Researcher: The target is 6-carboxy-5,6,7,8-tetrahydropterin synthase: MYEVRVEADFVAAHFLTDYHGKCERLHGHNYRVLAHAQGTELDEGGMLFDFGILKKALREVCAQLDHRNLNDFSFFNGNPSAERIAEFIFTEIKKLSPDCPLVAVDVYETPTSRARFYQENRLVLKS

The starting binder is a nanobody: QVQLQESGGGLVQPGGSLRLSCTASESISSLISRGWYRQISGKERELVARILIALDFADYSDSVKGRFTITRDNTKNTVYLQMNSLKRGDTAVYYCNARVLRRPETRDIWGQGTQVTVSS

Backbone model:
């Protein structure tokens, strides 16, 4: 089993609302984002997947989020948590690069606080 | 190859309205954004409006906010620019654009441009 990882970052603001409708204050994070691809086979050049393509896809999705208030986007349904940001980035990388064997996206909203979105049972990345 | 076809330009009086259309010849894979740029005579091409596909979110330049609206019809591979309250300063060639992820680099696909002229 092989894994490749790329990373990017972006800066954004958000606030979260609890289930009773209370809002926290607007605040910002320096988000660190990791994208992980996995597989069992390498191409003739000894690569699982082109780092440049995966990194470019990750950077393009992060660039759309960068320097924005994440509460402005309907995808997050008013609660742009690190979990939902991870899911969004995963989904959009797959749209940009459908052949990428992407298995997980990590979003750090602080150096010690990470959320992960991943697909269960992605061990079968044949051919 | 994907081609963009623009329509809807023309001559209009100040305060008037126009609607631009831009149709792609086929569905665009790995699409980052669709939008409109303009080139005012003697100036560089500038962003007017774009839809960020991932966010389904529209960006506008400050000079057109509140007056122009960009929309997308995915079933027709078409984006529209509704331009209201037109001013003489909006006179330009308007280019539609699609930005895509391609190997080895992101790529812009451009239309041929359509003239919009605002004069009395």
């Amino acid at each position: 089993m092989y894994e490749v990882r790329v990373e990017a970052d972006f800066v954004a603001a958000h606030f979260l609302t609890d289930y009773h409708g209370k809002c926290e204050r607007l605040h910002g994070h320096n988000y660190r984002v990791l994208a992980h691809a996995q597989g069992t086979e390498l191409d003739e050049g000894g690569m699982l997947f082109d780092f440049g393509i995966l990194k470019k896809a990750l950077r393009e999705v992060c660039a759309q989020l960068d320097h924005r208030n994440l509460n402005d986007f309907s995808f997050f349904n008013g609660n742009p948590s690190a979990e939902r940001i991870a899911e969004f980035i995963f989904t959009e990388i797959k749209k940009l690069s459908p052949d990428c064997p992407l298995v997980a996206v990590d979003v750090y909203e602080t150096p010690t606080s990470r959320a992960r979105f991943y697909q269960e049972n992605r061990l079968v990345l044949k051919s | 190859q994907v081609q963009l076809q623009e329509s809807g330009g023309g001559l209009v009086q100040p305060g008037g309205s126009l609607r631009l259309s831009c149709t792609a010849s086929e569905s665009i894979s790995s699409l980052i954004s669709r939008g409109w740029y303009r080139q005012i005579s003697g100036k560089e091409r500038e962003l007017v409006a774009r839809i960020l596909i991932a966010l389904d979110f529209a960006d506008y330049s400050d000079s057109v906010k509140g007056r122009f609206t960009i929309t997308r019809d995915n079933t027709k591979n078409t984006v529209y620019l509704q331009m209201n309250s037109l001013k003489r300063g909006d006179t330009a060639v308007y280019y539609c654009n699609a930005r895509v992820l391609r190997r080895p680099e992101t790529r812009d696909i451009w239309g041929q441009g359509t003239q919009v002229t605002v004069s009395s």

Where do they meet?

Modeller: The structures and outcomes here are all computed, with no experimental measurement behind them. Numbering runs sequentially along each chain and follows no antibody scheme.

The site is mostly helical. The binder's CDR1 touches target Glu60 and Leu96, CDR2 covers target Gln64, Arg68, Phe73, Phe88 and Glu92, and CDR3 lies along target Ile53, Lys56, Ala57, Glu60 and Leu96.

Researcher: The first round changes binder Leu55 to Ile, in CDR2. The leucine rests against target Gln64, Phe73 and Phe88. What happens?

Modeller: The design ranks far higher and becomes the running best. Ile55 keeps those contacts and adds target Arg68 and Phe75. Binder Ala54 gains a backbone hydrogen bond to target Gln64, and binder Arg50 no longer sits near the like charge of target Arg68. Branching closer to the backbone may seat the loop better on this aromatic patch.

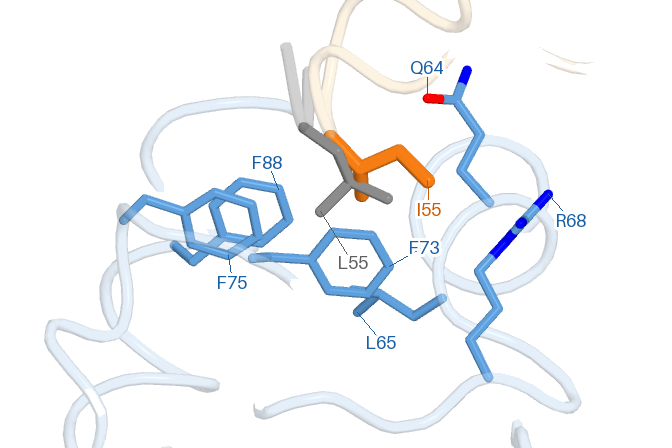
Binder Leu55 to Ile, with the old side chain gray, the new one orange, and target residues including Gln64, Phe73 and Phe88 blue. These views use one predicted model apiece and draw its polar contacts as dashes; the text counts only contacts that most of the models share.

Researcher: With Ile55 carried forward, what about binder Ser30 to Arg? This CDR1 serine touches target Leu96 and hydrogen-bonds to its backbone.

Modeller: The predicted effect is strongly negative, and no reliable pose emerges. A long, charged side chain probably cannot reproduce serine's close approach to the target backbone.

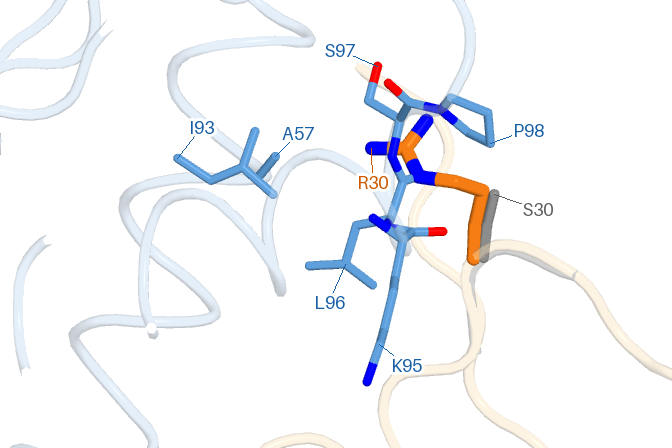
Binder Ser30 to Arg, overlaid on the earlier pose, near target Lys95, Leu96 and Pro98.

Researcher: In CDR3, the backbone of binder Pro104 hydrogen-bonds to target Lys56. How does Pro104 to Asp fare?

Modeller: It is computed to be highly favorable, so Asp104 joins Ile55 in the running best. The hydrogen bond gives way to packing against target Gly52 and Ile53, while binder Phe57 loses a contact with target Arg68. No salt bridge appears, so the gain may come from removing proline's ring and letting the loop settle against the helix.

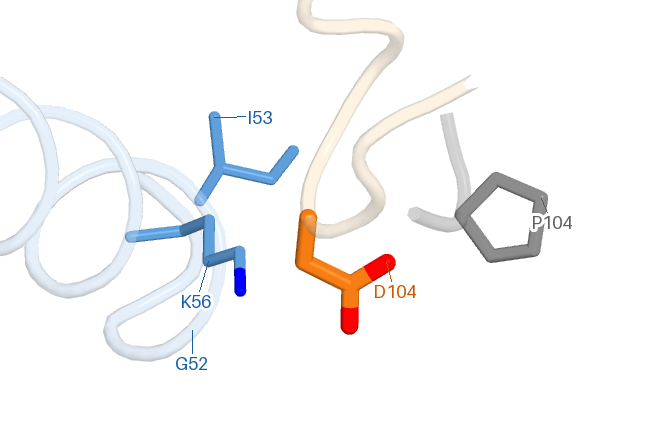
Binder Pro104 to Asp, with the old binder overlaid on the new pose, beside target Gly52, Ile53 and Lys56.

Researcher: Binder Asp59, in CDR2, forms a salt bridge with target Arg68. What does Asp59 to Arg do?

Modeller: It ranks far lower than the running best. Two positive charges now face each other and the pose shifts. Target Gln64 loses its packing with binder Leu52 and its hydrogen bonds to the backbones of binder Ile32 and Ile55. Repulsion at one spot seems to unsettle the wider interface.

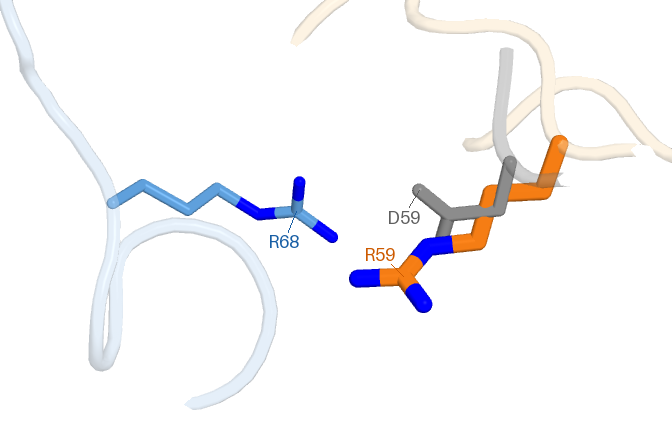
Binder Asp59 to Arg beside target Arg68.

Researcher: And binder Arg103 to Asn? The arginine, in CDR3, leans on target Ile53.

Modeller: That is computed to be very unfavorable, and the binder cannot be placed with confidence. Arginine's long hydrocarbon stem can cover a nonpolar neighbor, which short, polar asparagine probably does poorly.

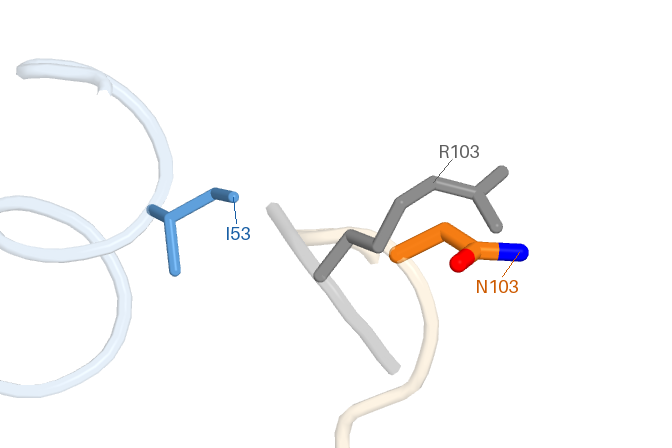
Binder Arg103 to Asn, overlaid on the earlier pose, with target Ile53.

Researcher: What about binder Arg103 to Pro, at that same contact with target Ile53?

Modeller: This ranks lower than the running best. Proline still touches target Ile53, and binder Phe57 regains target Arg68, but binder Asp104 loses target Gly52 and Ile53. The ring may supply nonpolar surface while bending the loop away at the next residue.

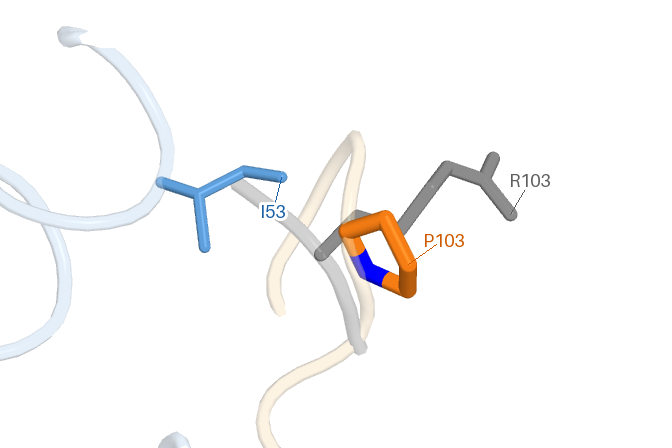
Binder Arg103 to Pro beside target Ile53.

Researcher: Binder Phe57, in CDR2, sits against target Phe73. How does Phe57 to His compare?

Modeller: The predicted effect is about neutral, so Phe57 stays. Histidine keeps the contact with target Phe73 and adds a hydrogen bond to target Arg68. Either ring appears to serve, and the new bond may only offset the cost of taking a more polar group out of water.

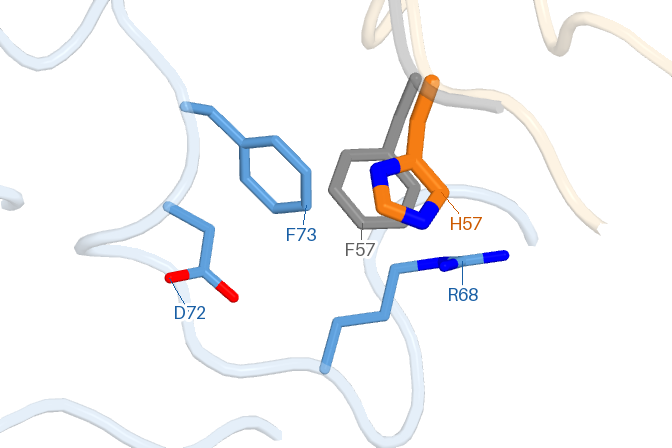
Binder Phe57 to His with target Arg68, Asp72 and Phe73.

Researcher: The binder has its own Ile53, in CDR2, which only grazes target Gln64. What comes of Ile53 to Val there?

Modeller: It ranks about level with the running best and is not carried forward. Valine's contact with target Gln64 is just as marginal, so the missing carbon probably contributes little to the interface.

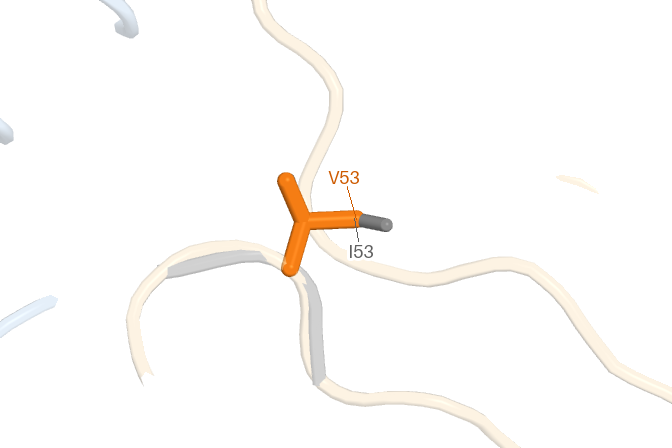
Binder Ile53 to Val, with no target residue close enough to draw.

Researcher: Back at binder Ser30, with its hydrogen bond to the backbone of target Leu96, what does Ser30 to Trp give?

Modeller: The edit is computed to be unfavorable. Tryptophan lies against target Leu96 and Pro98, but the hydrogen bond is gone. Taken with the arginine result, this suggests that a small hydrogen-bonding group suits the spot better than extra bulk.

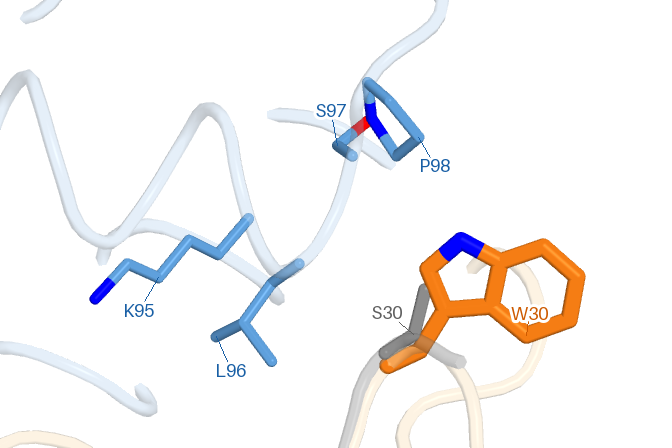
Binder Ser30 to Trp with target Lys95, Leu96, Ser97 and Pro98.

Researcher: Binder Asp59 to Tyr changes the salt-bridge partner of target Arg68. How does that round go?

Modeller: The design ranks far lower, with no dependable pose. Tyrosine is neutral, so repulsion alone cannot explain both results at this position. The likelier common cause is loss of the short, negatively charged side chain.

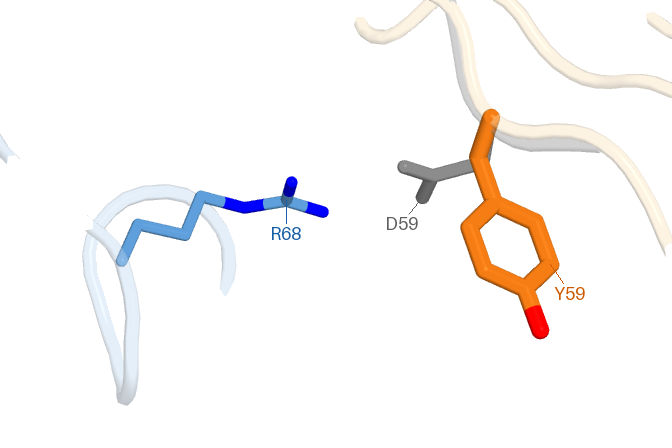
Binder Asp59 to Tyr, overlaid on the earlier pose, with target Arg68.

Researcher: What of binder Arg103 to Val, where the arginine meets target Ile53?

Modeller: The predicted effect is negative. Valine holds that contact and binder Phe57 picks up target Arg68, so the contacts do not explain the drop. Valine and proline both cost less than asparagine, which suggests that nonpolar surface helps and that arginine's length or charge adds something more.

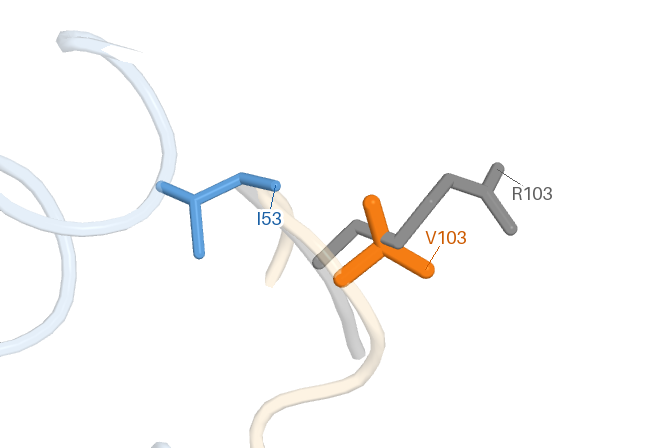
Binder Arg103 to Val beside target Ile53.

Researcher: In the running best, binder Ile55 touches target Gln64, Leu65, Arg68, Phe73 and Phe88, and its backbone hydrogen-bonds to that glutamine. What follows from Ile55 to Arg?

Modeller: It is computed to be strongly unfavorable, leaving the binder's placement uncertain. The edit would put a positive charge in a largely hydrophobic patch beside target Arg68. With isoleucine also well ahead of leucine, the patch seems to select for both nonpolar character and shape.

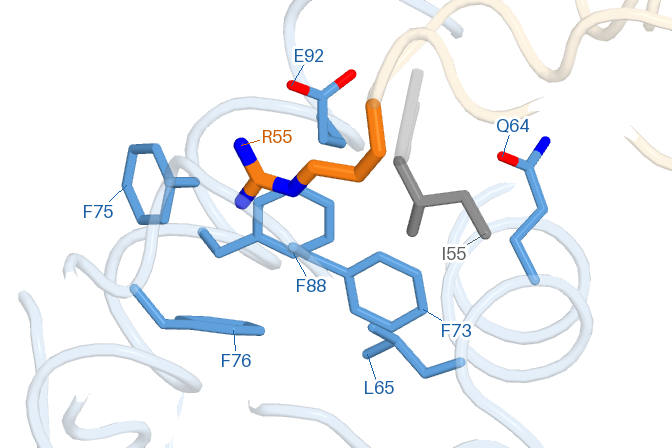
Binder Ile55 to Arg, overlaid on the earlier pose, near target Gln64, Leu65, Phe73 and Phe88.

Researcher: Binder Leu101, in CDR3, nestles among target Lys56, Ala57 and Leu96. How about Leu101 to Tyr?

Modeller: That ranks far lower and yields no trustworthy pose. The space between these helical residues may fit leucine but be too tight for a rigid ring with a polar tip.

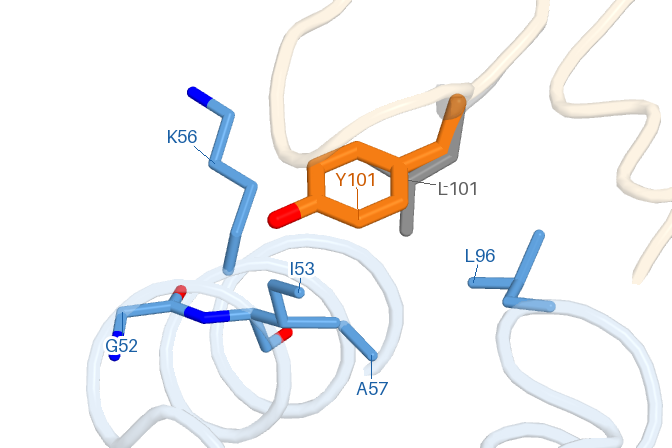
Binder Leu101 to Tyr, overlaid on the earlier pose, near target Ile53, Lys56, Ala57 and Leu96.

Researcher: And binder Leu101 to Asp, facing the same target Lys56, Ala57 and Leu96?

Modeller: The predicted effect is large and negative, again without a settled pose. Although target Lys56 offers an opposite charge, aspartate would remove nonpolar packing and probably bury a carboxylate. Both edits point to a need for a medium-sized hydrophobic side chain.

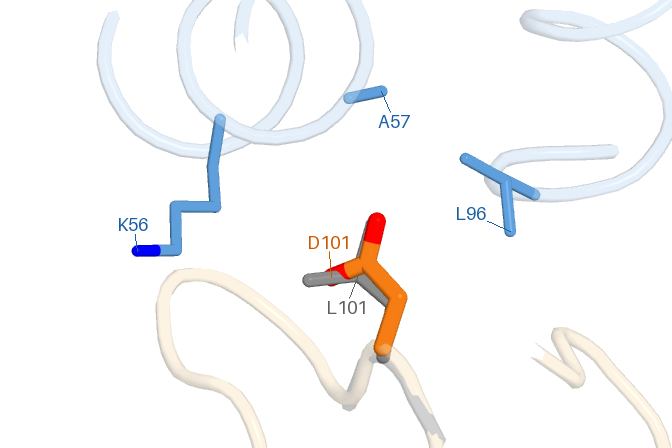
Binder Leu101 to Asp, overlaid on the earlier pose, with target Lys56, Ala57 and Leu96.

Researcher: Binder Ala54, in CDR2, touches target Glu92 and makes a backbone hydrogen bond to target Gln64. What does Ala54 to Glu do?

Modeller: Glutamate is computed to be very unfavorable, and no convincing arrangement of the complex is found. It would likely crowd the site and bring a negative charge against target Glu92, though this edit cannot separate size from charge.

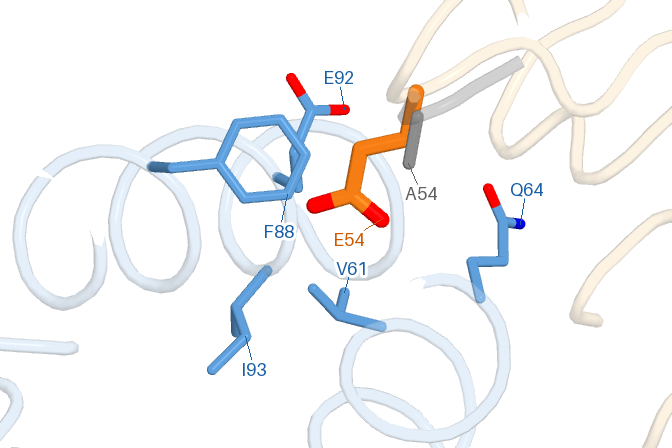
Binder Ala54 to Glu, overlaid on the earlier pose, near target Gln64, Phe88 and Glu92.

Researcher: Binder Leu31, in CDR1, makes only glancing contact with target Leu96. How does Leu31 to Phe fare?

Modeller: It ranks lower than the running best. Phenylalanine hardly reaches target Leu96 either, but other contacts change. Binder Ser29 now touches target Lys95 and hydrogen-bonds to its backbone, while binder Ser30 loses its hydrogen bond to target Leu96 and binder Asp104 loses target Gly52. The larger ring may nudge the loops into a poorer set of contacts.

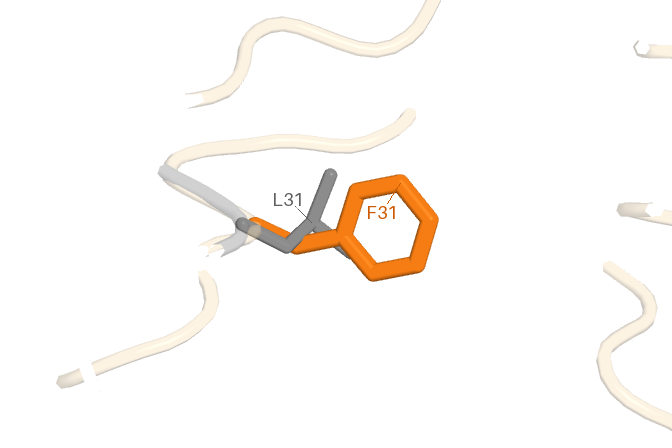
Binder Leu31 to Phe, with no target residue near enough to show.

Researcher: Which design is best overall?

Modeller: The one carrying Leu55 to Ile and Pro104 to Asp. It ranks far higher than the start, and its interface is predicted with confidence. Its sequence is: QVQLQESGGGLVQPGGSLRLSCTASESISSLISRGWYRQISGKERELVARILIAIDFADYSDSVKGRFTITRDNTKNTVYLQMNSLKRGDTAVYYCNARVLRRDETRDIWGQGTQVTVSS

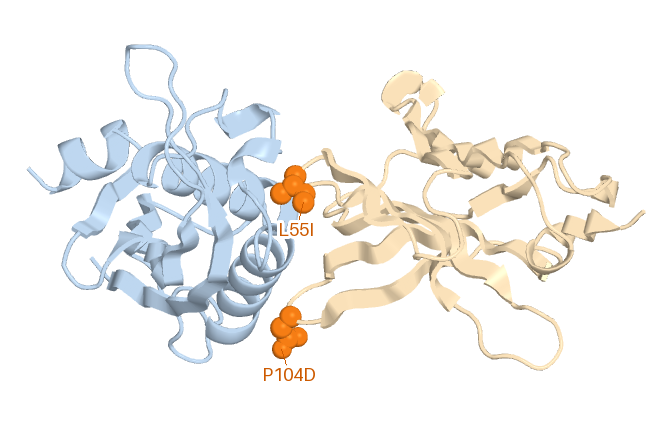
The whole final complex, with the target pale blue, the binder pale orange, and the changed binder side chains Ile55 and Asp104 as orange spheres.

Researcher: So what does this target want from a binder?

Modeller: In CDR2, the predictions favor a branched, hydrophobic Ile55 against target Leu65, Phe73 and Phe88, an acidic Asp59 opposite target Arg68, and a small Ala54 beside target Glu92. Target Gln64 ties the interface together through hydrogen bonds to the backbones of binder Ile32, Ala54 and Ile55.

In CDR3, they favor an aliphatic Leu101 among target Lys56, Ala57 and Leu96, a long Arg103 over target Ile53, and aspartate over proline at 104, next to target Gly52 and Ile53. In CDR1, they favor a small Ser30 bonded to the backbone of target Leu96. There is some freedom at binder position 57, which accepts Phe or His, and binder position 53, which accepts Ile or Val.

The predictions weigh against bulk at binder positions 30 and 31, glutamate at 54, arginine at 55, tyrosine or aspartate at 101, shorter replacements for Arg103, and loss of the acid at 59.